The target is a WD40 repeat domain-containing protein from Streptomyces, possibly just one domain of it.

Target sequence: MTGHTGAVRCVTFSPDGQLVASTGDDATVRFWSPVAGRPLGKPLTGHHGPVTGVSFAPNGGLLSTTGTDRTLRLWPHPAI

The binder is an antibody Fv, with each chain numbered sequentially.

Starting heavy and light chains: VH: QVQLKESGPGLVAPSQSLSITCTVSGFSLPYTAINWVRQPPGKGLEWLGMIRSSGSAYYNSALKSRLSISKDNSKSQVFLKMNSLHTDDTARYYCARYEIVYTEYWGQGTTLTVSS VL: DIQMTQSPASLSASVGETVTITCRASGNIYNGVAWYQQKQGKSPQLLVYYASRLDDGVPSRFSGSGSGTQYSLKINSLQPEDFGSYYCQHSFLSPYTFGGGTKLEIK

The site spans target strand residues such as F31, L62 and W75, the loops around D16 and L40 to T45, and the tail ending at I80. All structures and outcomes here come from a prediction model and may not reflect real binding. Each variant is compared with the working design, the best so far.

## Variant 1

Will the target be bound less tightly after light Y30->W?

Prediction: Yes, much less tightly. In CDR-L1, light Y30 rests against target L62 and L74. With tryptophan, the model finds no reliable pose, perhaps because the larger ring does not fit this hydrophobic patch. The edit is dropped.

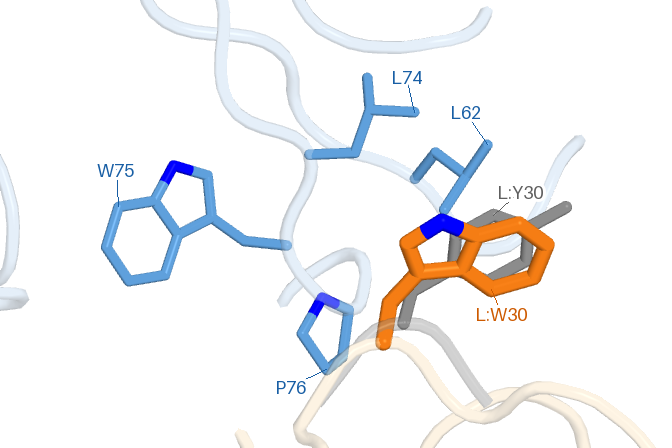
Light Y30->W near target L62, L74, W75 and P76, with the old side chain gray, the new one orange and target residues blue. These views use one predicted model apiece and draw its polar contacts as dashes; the text goes by what most predictions agree on, which may be fewer bonds.

## Variant 2

Does light G32->S impair binding?

Prediction: Yes, severely. Light G32, also in CDR-L1, only grazes target P76, yet serine leaves the complex without a dependable pose. Space may be tight, or the loop may need a backbone shape that glycine allows. Glycine stays.

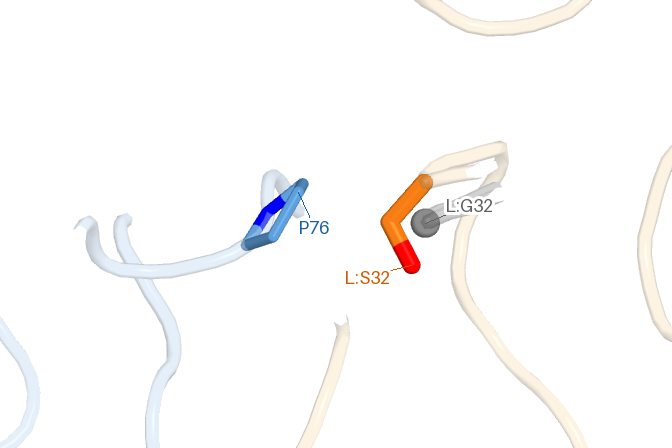
Light G32->S beside target P76.

## Variant 3

Is heavy S53->W with light F92->D bad news for binding?

Prediction: Yes, very bad news. Heavy S53 in CDR-H2 hydrogen-bonds to the backbone of target I80, while light F92 in CDR-L3 lies against target G61 and L62. The variant cannot be placed confidently. Either the added bulk or a charge facing a hydrophobic surface could be responsible, and neither edit is kept.

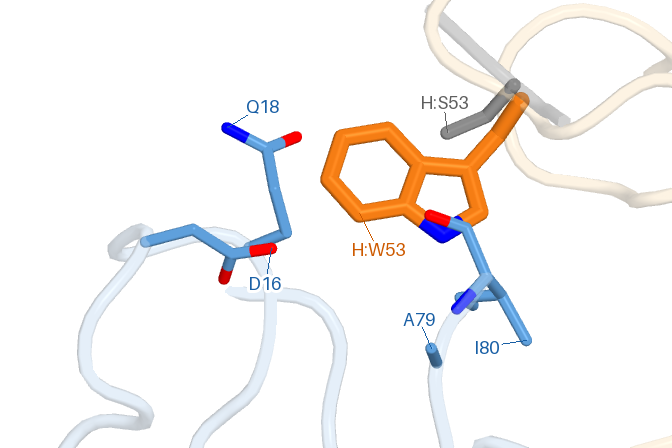
Heavy S53->W, overlaid on the earlier pose, near target D16, Q18, A79 and I80.

## Variant 4

Up, down or flat: how does heavy I100->L with light Y30->L affect binding?

Prediction: Sharply down. Heavy I100 in CDR-H3 nestles against target F31, L40 and P78, and light Y30 covers target L62 and L74. Leucine keeps both positions hydrophobic, but no convincing pose emerges, suggesting that shape matters at one or both. The pair is discarded.

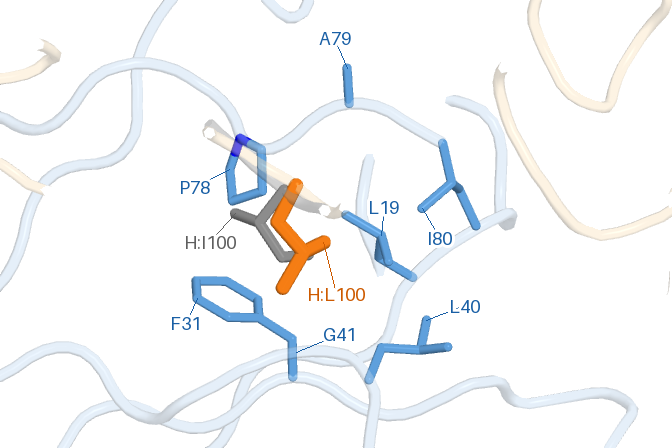
Heavy I100->L near target F31, L40 and P78.

## Variant 5

Is binding increased, decreased or unchanged by heavy I100->E?

Prediction: Greatly decreased. Glutamate puts a charge where isoleucine meets the nonpolar target residues F31, L40 and P78, and the pose becomes uncertain. Burying a carboxylate without a partner is probably costly. The working design is unchanged.

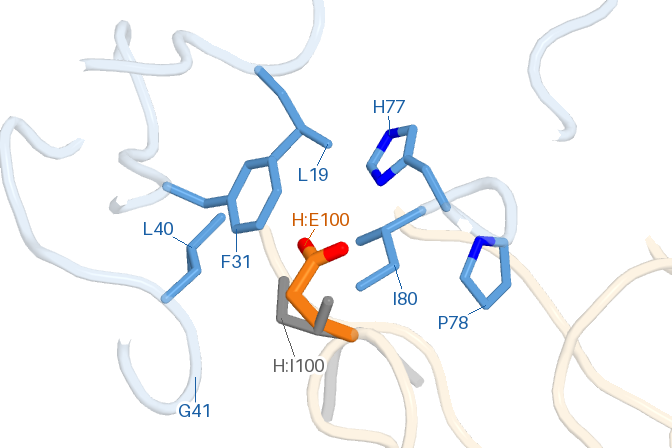
Heavy I100->E near target F31, L40 and P78.

## Variant 6

Consider heavy I100->G. Does it raise, lower or preserve binding?

Prediction: It raises it. The side-chain contacts with target F31, L40 and P78 give way to a hydrogen bond between the backbones of heavy G100 and target A79. Light Y30 also gains contact with target W75, and light F92 with target P76. Removing the side chain plausibly lets the target's tail settle closer. This becomes the working design.

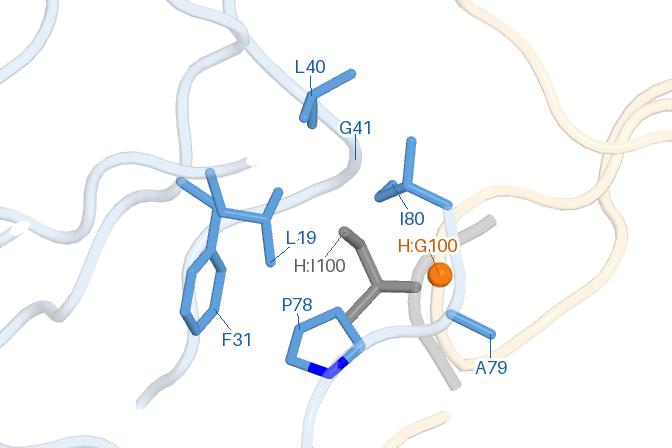
Heavy I100->G near target F31, L40, P78 and A79.

## Variant 7

Will the target be bound less tightly after light G32->D, D56->R and L93->Y?

Prediction: Yes, far less tightly. Light D56 in CDR-L2 forms a salt bridge with target K42, which arginine would be expected to repel. Light G32 and L93 only brush target P76 and G61, respectively, and both grow larger. No reliable pose remains, and the blame cannot be divided. All three edits are dropped.

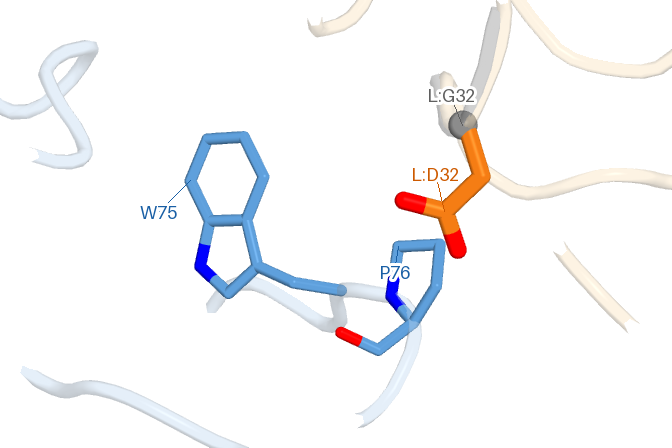
Light G32->D, overlaid on the earlier pose, near target W75 and P76.

## Variant 8

Does heavy S53->F with light F92->L impair binding?

Prediction: Yes, badly. Heavy S53 now sits against target I80, and light F92 spans target G61, L62 and P76. The variant has no trustworthy pose. Phenylalanine may crowd the tail, or leucine may cover too little of the light-chain patch. As in variant 3, the two effects are inseparable, and neither edit is kept.

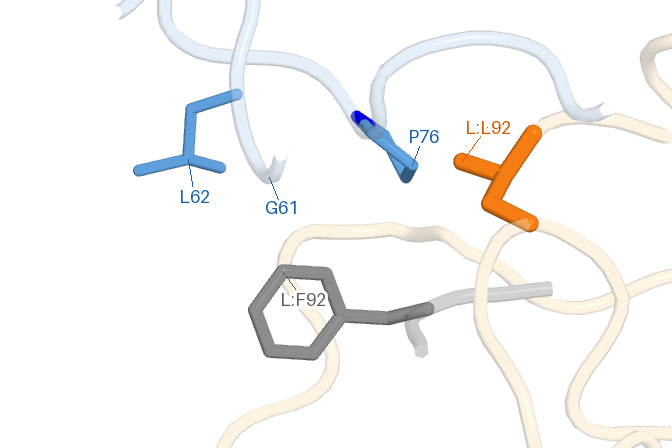
Light F92->L, overlaid on the earlier pose, near target G61, L62 and P76.

## Variant 9

Is heavy R52->V with heavy E99->N bad news for binding?

Prediction: Yes, very bad news. Heavy R52 in CDR-H2 lies along target A79 and I80, whereas heavy E99 in CDR-H3 now hardly reaches target G41. The model cannot settle on a pose. Valine may be too short to support the tail, though the other edit could also matter. Both are discarded.

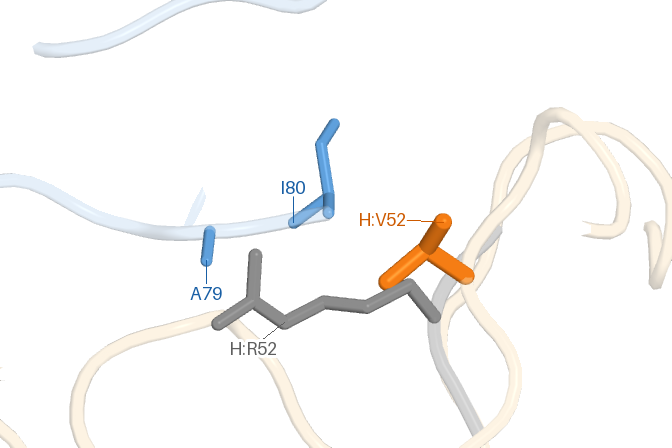
Heavy R52->V beside target A79 and I80.

## Variant 10

Up, down or flat: how does heavy G100->N with light Y30->W affect binding?

Prediction: Far down. Heavy G100 makes the backbone bond to target A79, and light Y30 now touches target L62, L74, W75 and P76. The variant lacks a dependable pose. Since the tryptophan does this alone in variant 1, little can be concluded about the asparagine. Neither is carried forward.

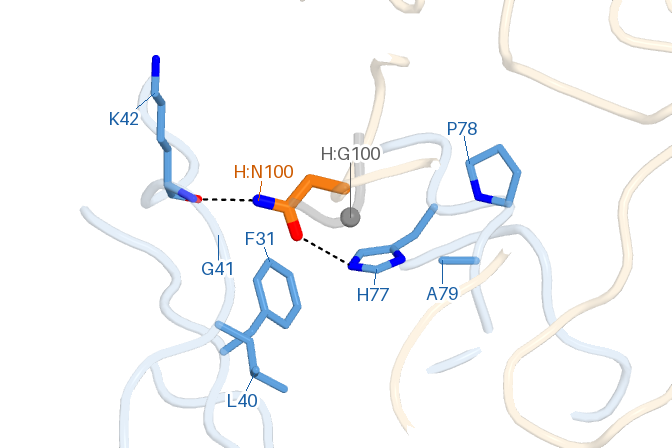
Heavy G100->N near target F31, L40, P78 and A79.

## Variant 11

Is binding increased, decreased or unchanged by heavy A33->V, heavy M50->N and light Y50->N?

Prediction: Decreased. At heavy position 33 in CDR-H1, valine keeps alanine's contact with target I80. Heavy N50 in CDR-H2 loses methionine's contact with target A79, and light N50 in CDR-L2 only skims target L44, where tyrosine fits snugly. Short polar side chains probably cover these nonpolar spots poorly. The edits are dropped.

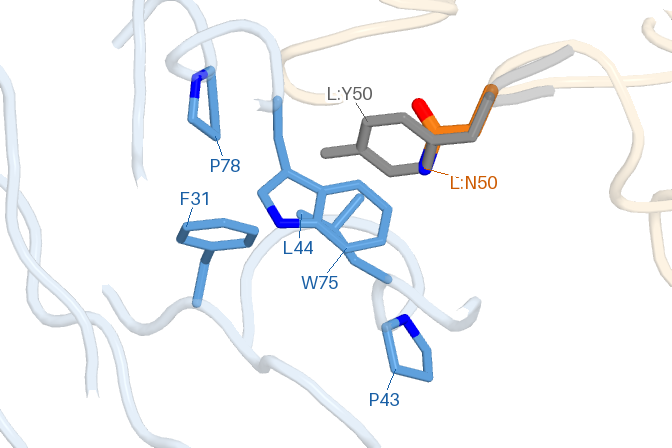
Light Y50->N near target P43, L44 and W75.

## Variant 12

Consider heavy S54->R. Does it raise, lower or preserve binding?

Prediction: It raises it. Serine at this CDR-H2 position has no lasting target contact, while arginine reaches target Q18. Its length seems to extend the interface, outweighing the contact that heavy R52 loses with target A79. The edit joins the working design.

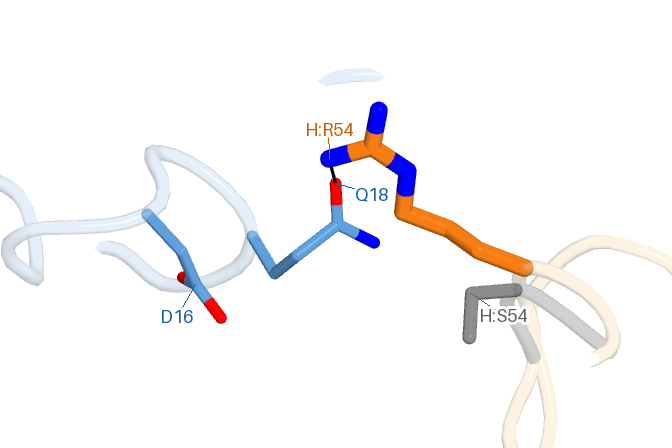
Heavy S54->R near target D16 and Q18.

## Variant 13

Will the target be bound less tightly after heavy V101->N and light R53->Q?

Prediction: No, more tightly. In CDR-H3, heavy V101 leans on target P78, whereas asparagine hydrogen-bonds to the backbone of target P76. In CDR-L2, light Q53 retains arginine's hydrogen bond and packing with target T45, adds bonds to the backbones of target P43 and T45, and touches target L44.

Light Y50 loses contact with target W75, and light F92 with target G61. Amides suit exposed backbone, which may explain the net gain, although neither edit is tested alone. Both are kept.

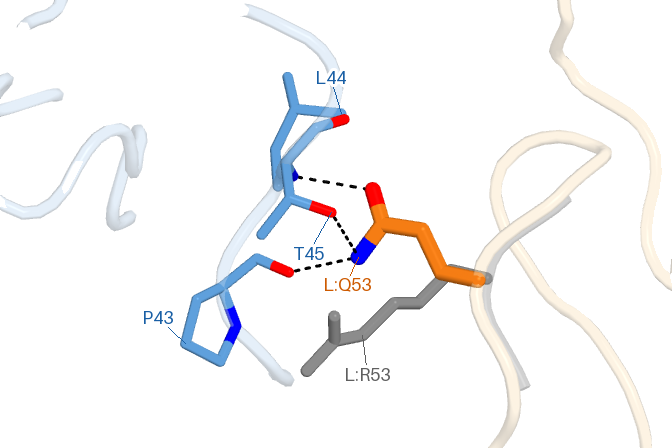
Light R53->Q beside target P43, L44 and T45.

## Variant 14

Does heavy T32->Y with heavy Y98->Q and light V33->L impair binding?

Prediction: No, it improves binding. Heavy T32 in CDR-H1 has no stable contact, but tyrosine reaches target L40. In CDR-H3, heavy Y98 presses on target A79, while glutamine only grazes target L40 and A79. Light position 33 makes no steady contact either way, and heavy N101 gains contact with target P78. The new ring against leucine may help, but the credit belongs to the set, and all three are carried forward.

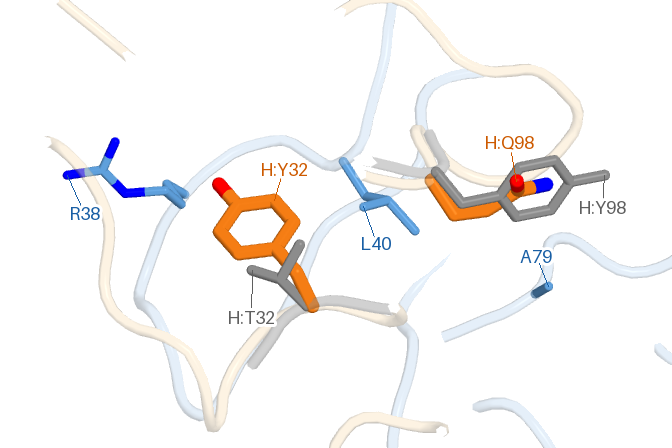
Heavy Y98->Q and T32->Y near target R38, L40 and A79.

## Variant 15

Is heavy G100->I with heavy N101->V bad news for binding?

Prediction: Yes, very bad news. With the starting residues restored, heavy I100 meets target F31, L40, H77 and I80, and heavy V101 meets target H77 and P78. Their hydrogen bonds to the backbones of target A79 and P76 disappear.

Heavy R52, S53 and Y102 gain contacts, but heavy M50 loses target A79, and light Y30 loses target W75 and P76. Added hydrophobic packing apparently cannot replace a close fit to the tail's backbone. The reversal is dropped.

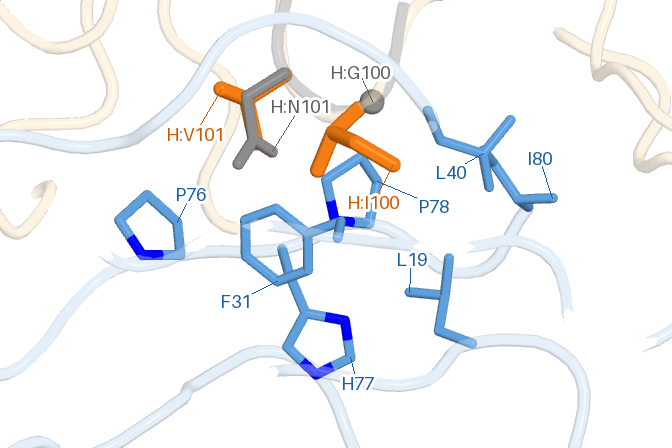
Heavy G100->I and N101->V near target F31, L40, P76, H77, P78 and I80.

## Variant 16

Up, down or flat: how does light G32->D affect binding?

Prediction: Steeply down. Aspartate alone removes any reliable pose, so it could account for variant 7. Glycine's faint contact with target P76 does not explain this, but the same result with serine points to size or backbone shape more than charge. Glycine stays.

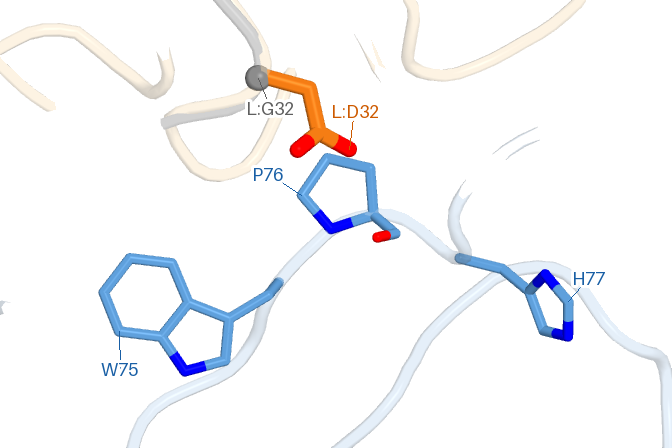
Light G32->D, overlaid on the earlier pose, near target W75, P76 and H77.

## What the target wants

The best design is variant 14, with a confidently modelled interface and predicted binding far better than at the start. It carries heavy T32->Y, S54->R, Y98->Q, I100->G and V101->N, plus light V33->L and R53->Q.

Final sequences: VH: QVQLKESGPGLVAPSQSLSITCTVSGFSLPYYAINWVRQPPGKGLEWLGMIRSRGSAYYNSALKSRLSISKDNSKSQVFLKMNSLHTDDTARYYCARQEGNYTEYWGQGTTLTVSS VL: DIQMTQSPASLSASVGETVTITCRASGNIYNGLAWYQQKQGKSPQLLVYYASQLDDGVPSRFSGSGSGTQYSLKINSLQPEDFGSYYCQHSFLSPYTFGGGTKLEIK

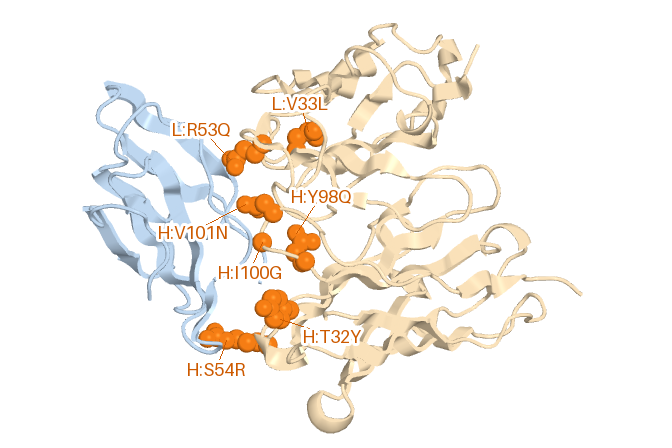
The final complex, with the target pale blue, the binder pale orange and side chains that differ from the start as orange spheres.

The predictions favor gripping the backbone of the target's tail, with glycine at heavy 100 bonding to A79 and asparagine at heavy 101 bonding to P76. Heavy A33, M50, R52 and S53 cradle the tail's end, and a long arginine at heavy 54 reaches target Q18 and the backbone of D16.

The favored design covers hydrophobic patches with aromatic rings: light Y30 and F92 around target L62 and P76, light Y50 on target L44, and heavy Y31 and Y32 on target V35, A36 and L40. An amide at light 53 bonds to the backbone of target P43 and T45, while heavy E104 and light D55 and D56 pair their negative charges with target K42.

The predictions argue against serine or aspartate at light 32, tryptophan at light 30, and isoleucine or glutamate at heavy 100. Less certainly, since these edits come only in combinations, they disfavor bulky rings at heavy 53, shortening heavy R52, M50 or light Y50, replacing light F92, and a positive charge at light 56.